Client: The target is 4a-hydroxytetrahydrobiopterin dehydratase from Thermogymnomonas acidicola: MRNVDLPGRDWVLVPERIRREFRFSSYEKAREFATRIAELAQKEGHHPDITLSYGRVTVELTTHDEMSVTEKDTGMARKIEELFRNMQQ

The starting nanobody, numbered sequentially along its chain, is: QVQLVETGGGLVQAGGSLRLSCAASGNIFPFDKFGWYRQAPGKQRELVAAIYLSGSTEYADSVQGRFTISRDNAKNAVYLQMNSLTPEDTAVYFCNAVQLQFGKGFKFDFYWGQGTQVTVSS

Backbone model:
């Protein structure tokens, strides 16, 4: 796996986190989802890493203090999935 | 630097209407979300209505059908039309805005106004 030619120092191959991509019909809907996650994260005090691009939102979760996936991460992931389902209705 | 200023509050008789306005100063970009929240004495602040840049809206069950949220992106302003008011709508109403920064990474700002009093008398 050392043969991966990373495009630069800002790209890191990282284990020990959970990741899901969410797809949307429009950029505006993807932005709305990211905004709703920001509000949820503020309320819960646990902030995922979010990338927004072209009708897609990629969410990554880890517990930095433990450098691993914990119930904080899986709990947040379930709430984010609920937000996603509610937006699909 | 960004400031939200609410206007349009006041005293109104039950059954009446009010229109709240909130305008942002110091920012020319449309916010990703505007919200109206309210807090009555002795109660927790609650969401009344929200509107996203996508056009999606949300309303608390207690105001559904009576209140309408709208926004003017050119003025970076949000409005709350409140019809069929009852004494239970009496509260301080707060404007809220949310802005995602930079499009990538997870940075965002939350802004709150100082609030405007709405009092509905019997």
């Amino acid at each position: 796996m050392r043969n991966v030619d990373l495009p630069g120092r800002d790209w890191v191959l990282v284990p020990e986190r959970i990741r899901r991509e969410f797809r949307f019909s429009s950029y505006e809907k993807a932005r709305e989802f990211a905004t709703r996650i920001a509000e949820l994260a503020q309320k819960e005090g646990h902030h995922p890493d979010i990338t927004l691009s072209y009708g897609r939102v990629t969410v990554e979760l880890t517990t930095h203090d433990e450098m691993s996936v914990t119930e904080k991460d899986t709990g947040m992931a379930r709430k984010i999935e609920e937000l996603f389902r509610n937006m699909q209705q | 630097q960004v400031q939200l200023v609410e206007t349009g509050g006041g005293l109104v008789q039950a059954g009446g209407s009010l229109r709240l306005s909130c305008a942002a100063s110091g920012n020319i970009f449309p916010f990703d979300k505007f919200g109206w929240y309210r807090q009555a004495p002795g109660k927790q602040r609650e969401l009344v209505a929200a509107i996203y840049l996508s056009g999606s809206t949300e309303y608390a069950d207690s105001v559904q059908g009576r209140f309408t949220i709208s926004r003017d992106n050119a003025k970076n302003a949000v409005y709350l039309q409140m019809n069929s008011l009852t004494p239970e709508d009496t509260a301080v109403y707060f404007c809220n805005a949310v802005q995602l920064q930079f499009g990538k990474g997870f940075k965002f700002d939350f802004y709150w106004g100082q609030g405007t009093q709405v009092t509905v008398s019997s």

Consultant: Every structure and binding effect here is computed, not measured.

Client: How does the first trial, L100Q with G103I, compare with the starting design?

Consultant: It comes out behind in the prediction. The binder's Leu100, in CDR3, rests against target Ala34, whereas Gln100 only brushes Arg31 and Leu52. A polar amide may suit that small nonpolar surface poorly. Binder position 103 has no lasting contact as either glycine or isoleucine. The starting design remains the reference.

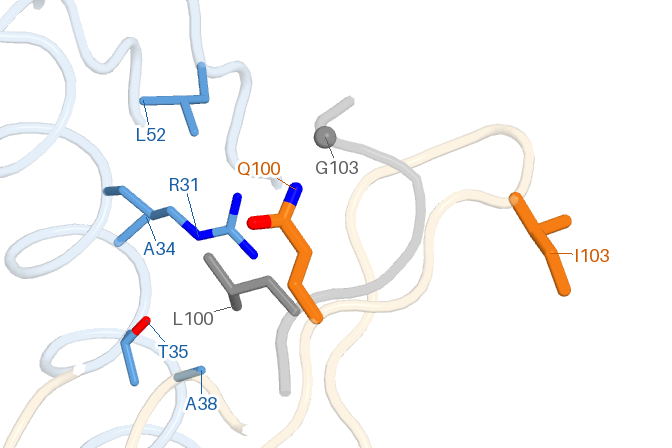
L100Q and G103I near target Arg31, Ala34 and Leu52, with old side chains gray, new ones orange and target residues blue. Dashes in these pictures mark polar contacts in a single prediction; only those that persist from model to model count as bonds in the text.

Client: What about D32G with L100F?

Consultant: That pair ranks far worse, and the model cannot place the binder reliably. Glycine removes the CDR1 carboxylate that pairs with target Arg31, while phenylalanine may crowd the space by target Ala34. Either could be responsible.

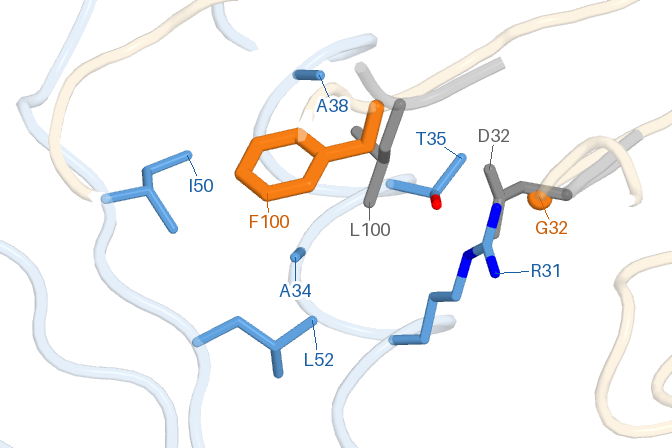
D32G and L100F, with target Arg31, Ala34, Thr35 and Ala38.

Client: And F29S with E58R?

Consultant: Predicted binding is essentially unchanged, so the reference stays. In CDR2, Glu58 forms a salt bridge with target Arg36, and Arg58 puts a like charge there instead. Binder position 29 has no stable contact either way. The bridge seems dispensable, although a new contact between binder Tyr52 and target Glu39 may offset its loss.

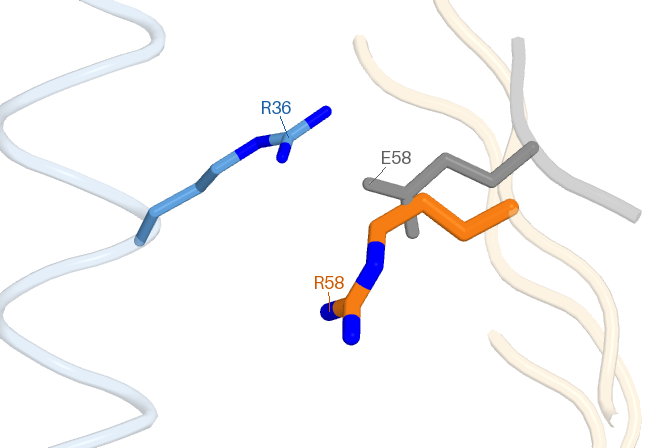
E58R beside target Arg36.

Client: What happens with Y52R and F106G?

Consultant: The design underperforms badly in silico, with no dependable binding pose. The binder's Tyr52, in CDR2, lies across target Glu32, Thr35 and Arg36 and hydrogen-bonds to Glu39. Its Phe106, in CDR3, covers target Ala38 and Ile50. Both rings go at once, so their importance cannot be separated.

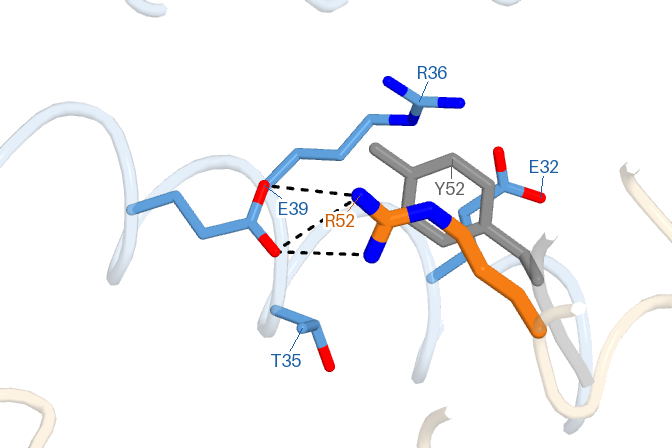
Y52R, with target Glu32, Thr35, Arg36 and Glu39.

Client: How does L100E with G105T fare?

Consultant: Predicted binding is reduced. Glu100 gains a salt bridge with target Arg31 but gives up the leucine's contact with Ala34, and binder Ser54 leaves target Glu28. Binder position 105 stays clear of the target. As with glutamine, the result suggests that position 100 is better filled by a nonpolar side chain.

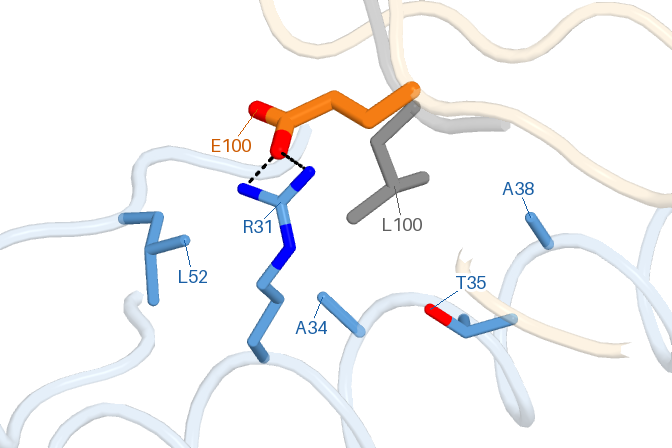
L100E near target Arg31 and Ala34.

Client: What do S56Q and Q99E do?

Consultant: They rank worse. The binder's Ser56, in CDR2, hydrogen-bonds to target Lys29 and Glu32, while the longer Gln56 merely leans on Glu32. In CDR3, Gln99 grazes target Arg31, and Glu99 makes no lasting contact. Losing the short hydroxyl's bonds is a plausible cost.

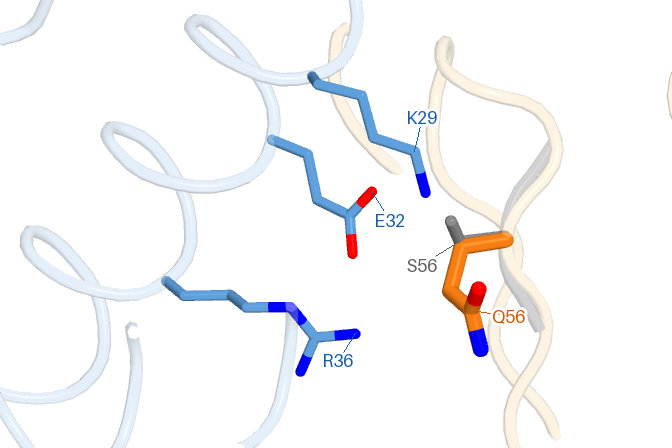
S56Q, with target Lys29, Glu32 and Arg36.

Client: What about Y52R with G103D?

Consultant: It falls far behind in the prediction, again without a reliable pose. The binder keeps Phe106 this time, and its Gly103 has no steady contact to lose, so suspicion falls on Y52R. Arginine could in principle pair with the target's glutamates, but it lacks the ring and brings positive charge near target Arg36.

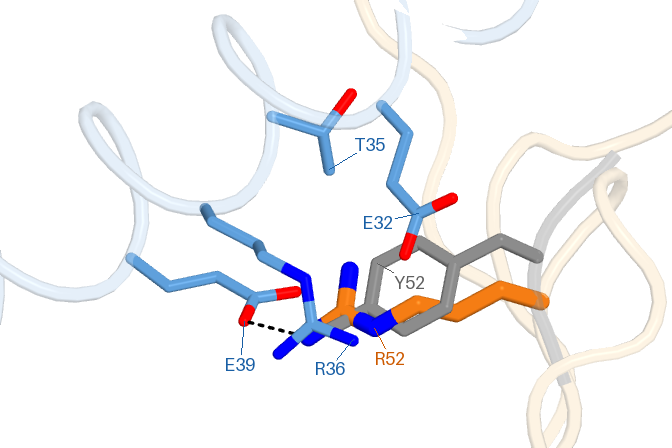
Y52R amid target Glu32, Thr35, Arg36 and Glu39.

Client: And L100I with F110T?

Consultant: This pair outperforms the reference in silico and replaces it. Where Leu100 touches target Ala34, Ile100 sits against Thr35 and Ala38 and makes a backbone hydrogen bond to Arg31. Thr110 gives up the phenylalanine's contact with target Gln42, but binder Phe108 picks that up. Binder Phe102 also settles onto target Ala34 and Ile50, while binder Val98 leaves Thr35. CDR3 appears to fit the target helix better, though neither swap can claim sole credit.

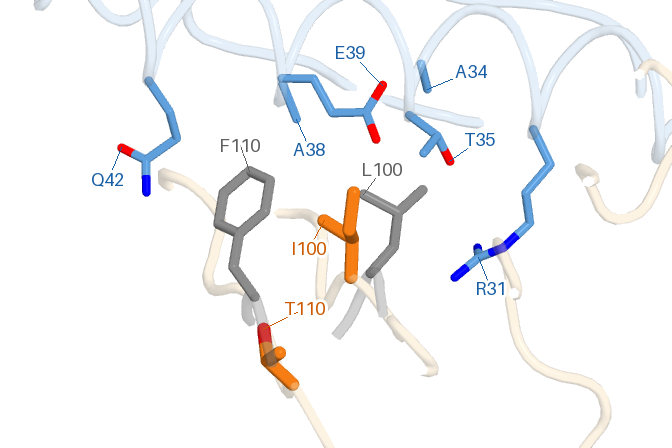
L100I and F110T, with target Arg31, Ala34, Thr35, Ala38 and Gln42.

Client: How do P30S and V98L do on that background?

Consultant: Predicted binding is improved, and the reference now carries both. Position 30, in CDR1, has no steady target contact as proline or serine. In CDR3, Val98 has none either, and the longer Leu98 just reaches target Glu39. These contacts hardly explain the gain.

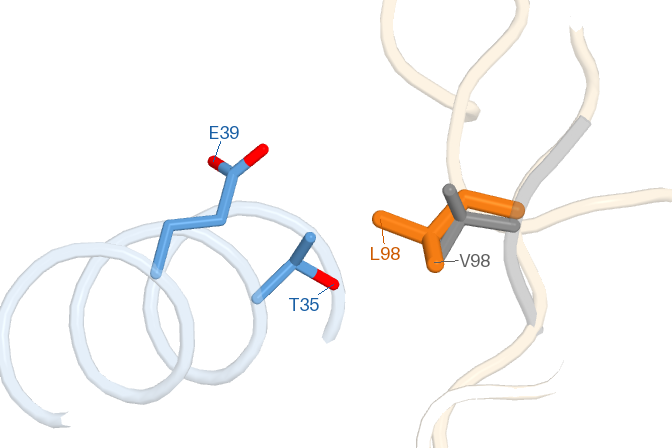
V98L near target Thr35 and Glu39.

Client: What comes of D32N with G103S?

Consultant: The design ranks worse. The binder's Asp32 lies against target Arg31 and forms a salt bridge with it, while the neutral Asn32 hydrogen-bonds to Thr35 instead. Binder residues 29 and 30 gain backbone bonds to Arg31, but Phe102 loses touch with it. Ser103 also lacks the glycine's faint contact with target Ile50. The new hydrogen bonds apparently do not make up for the charge pair.

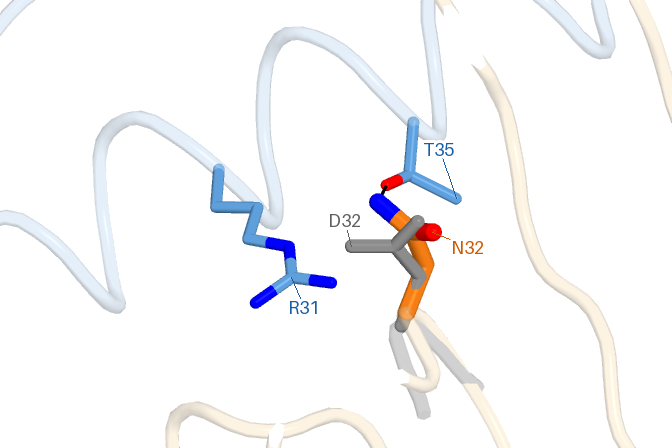
D32N, with target Arg31 and Thr35.

Client: And G103R with F108R?

Consultant: They come out behind in the prediction. The binder's Phe108, in CDR3, spans target Ala38 and Gln42. Arg108 stays on Gln42 and hydrogen-bonds to it, but leaves Ala38, whose methyl group probably favors the ring. Arg103 finds no stable partner, and binder Leu53 slips off target Arg31.

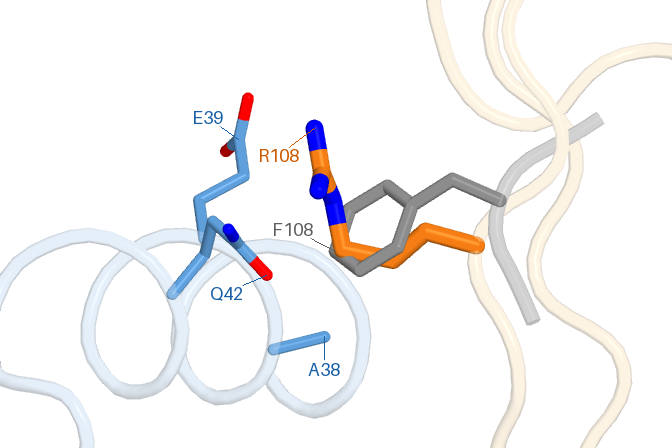
F108R, with target Ala38, Glu39 and Gln42.

Client: What about D32T with F108K?

Consultant: Predicted binding is greatly reduced. Thr32 trades the salt bridge with target Arg31 for a hydrogen bond to Thr35, and Lys108 bonds to target Gln42 while abandoning Ala38. The binder's Phe102 and Phe106 also lose target Arg31 and Pro48, respectively. The swaps echo those of the previous two trials, and their costs may add up.

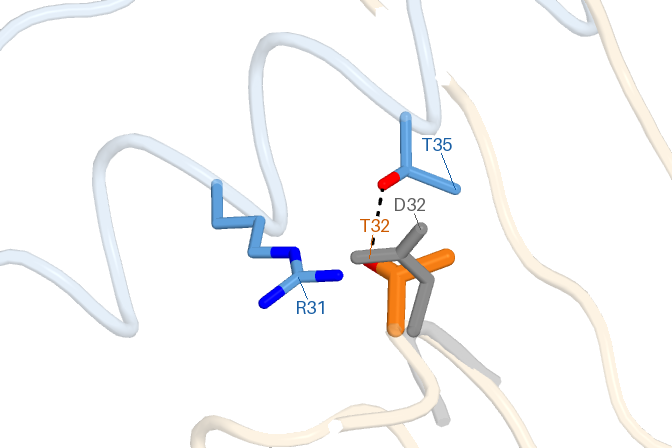
D32T beside target Arg31 and Thr35.

Client: How does Y52R with I100L compare?

Consultant: It ranks far worse, and no trustworthy pose emerges. The binder loses its tyrosine over target Glu32, Thr35 and Arg36, along with the isoleucine on Thr35 and Ala38. Leu100 supports a pose in the starting design, whereas Arg52 goes without one alongside three different partners, making it the likelier cause.

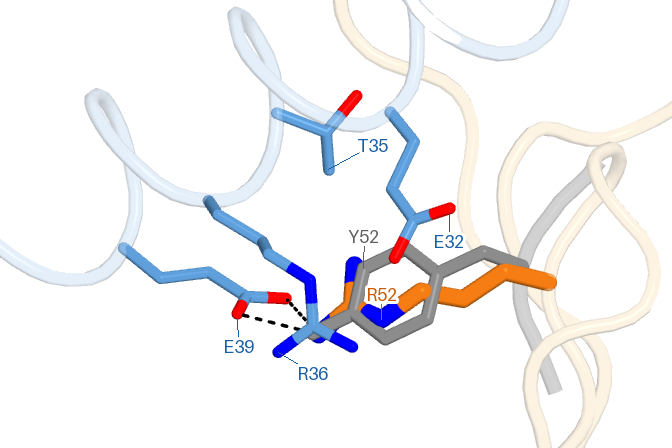
Y52R and the surrounding target residues Glu32, Thr35, Arg36 and Glu39.

Client: What do S54A and I100T give?

Consultant: The pair underperforms in silico. In CDR2, Ala54 keeps the serine's packing on target Glu28, Lys29 and Glu32, and hydrogen-bonds to Glu32 through its backbone. Thr100 retains the backbone bond to target Arg31 but loses Thr35 and Ala38. Threonine is branched like isoleucine, yet smaller and more polar, so lost nonpolar packing seems the more likely explanation.

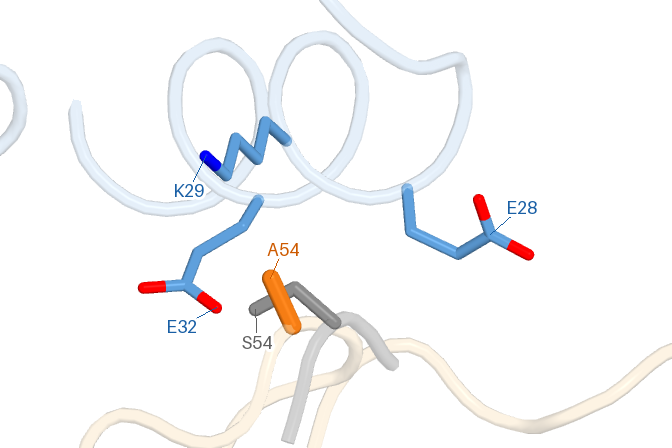
S54A, with target Glu28, Lys29 and Glu32.

Client: And D32S with F108Y?

Consultant: This design is behind in the prediction. Tyr108 preserves the ring's contacts with target Ala38 and Gln42 and adds Glu39. Ser32, however, touches Thr35 and has no bridge to target Arg31, which binder Phe102 also leaves. That points to Asp32 again, though the tyrosine's own effect remains unknown.

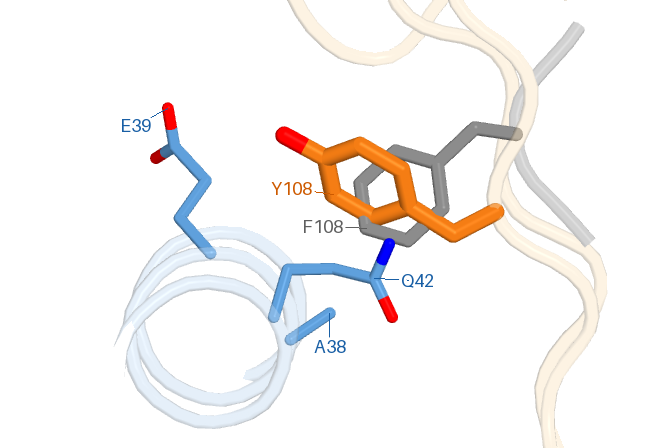
F108Y, with target Ala38, Glu39 and Gln42.

Client: What happens with Y52E and L98V?

Consultant: Predicted binding drops sharply. Glu52 forms a salt bridge with target Arg36, but sits close to the like charges of Glu32 and Glu39 and loses the tyrosine's contact with Thr35 and hydrogen bond to Glu39. Binder Glu58 loses its own bridge to Arg36, and Val98 no longer reaches Glu39. With both charges faring poorly at position 52, this mixed patch seems to prefer a neutral ring.

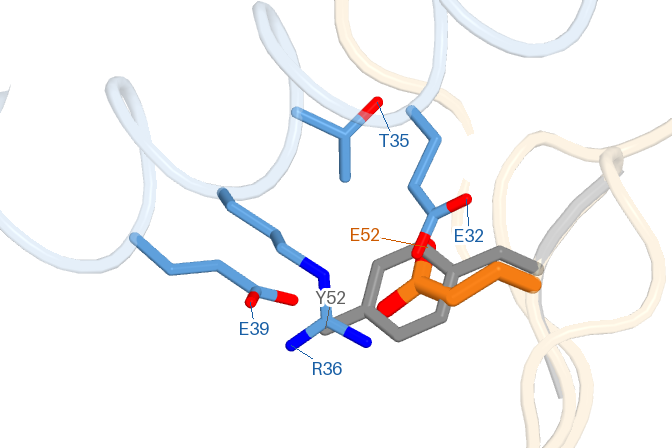
Y52E, with target Glu32, Thr35, Arg36 and Glu39.

Client: How about K33E with S56E?

Consultant: They rank far worse. The binder's Lys33, in CDR1, forms a salt bridge with target Glu39, and Glu33 turns that into a meeting of like charges. Glu56 replaces the serine's hydrogen bond to target Glu32 with another such encounter. It does gain a bridge to Arg36, but repulsion probably outweighs that.

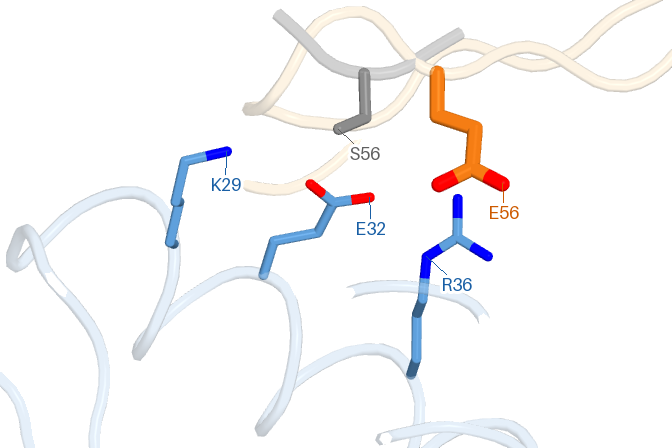
S56E near target Lys29, Glu32 and Arg36.

Client: Which design is best overall?

Consultant: The reference carrying P30S, V98L, L100I and F110T. It ranks far better than the starting design, and its predicted interface is moderately confident.

Its sequence is: QVQLVETGGGLVQAGGSLRLSCAASGNIFSFDKFGWYRQAPGKQRELVAAIYLSGSTEYADSVQGRFTISRDNAKNAVYLQMNSLTPEDTAVYFCNALQIQFGKGFKFDTYWGQGTQVTVSS

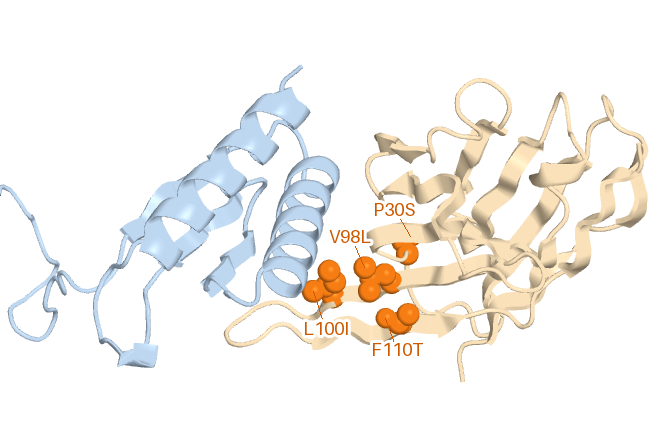
The final complex, with the target pale blue, the binder pale orange and side chains that differ from the start as orange spheres.

Client: So what does this target want from a binder?

Consultant: The predictions favor nonpolar CDR3 side chains along the target helix and the neighboring strand. Binder Ile100 fits against target Thr35 and Ala38, Phe102 covers Ala34, Ile50 and Leu52, Phe106 reaches from Ala38 and Ala41 to His47, Pro48 and Ile50, and Phe108 bridges Ala38 and Gln42. Position 110 can do without its ring, at least alongside Ile100.

In CDR1, they favor an acid at position 32 facing target Arg31 and a base at 33 facing Glu39. In CDR2, they favor tyrosine at 52 across the helix and small residues at 54 and 56, where serines hydrogen-bond to target Glu32. The bridge from binder Glu58 to target Arg36 looks optional.

Because the swaps come in pairs, these preferences are inferences. The predictions argue against either charge at binder position 52, acids at 33 or 56, neutral replacements for Asp32, polar side chains at 100 and basic ones at 108. Here, a new salt bridge or hydrogen bond does not appear to repay lost nonpolar packing.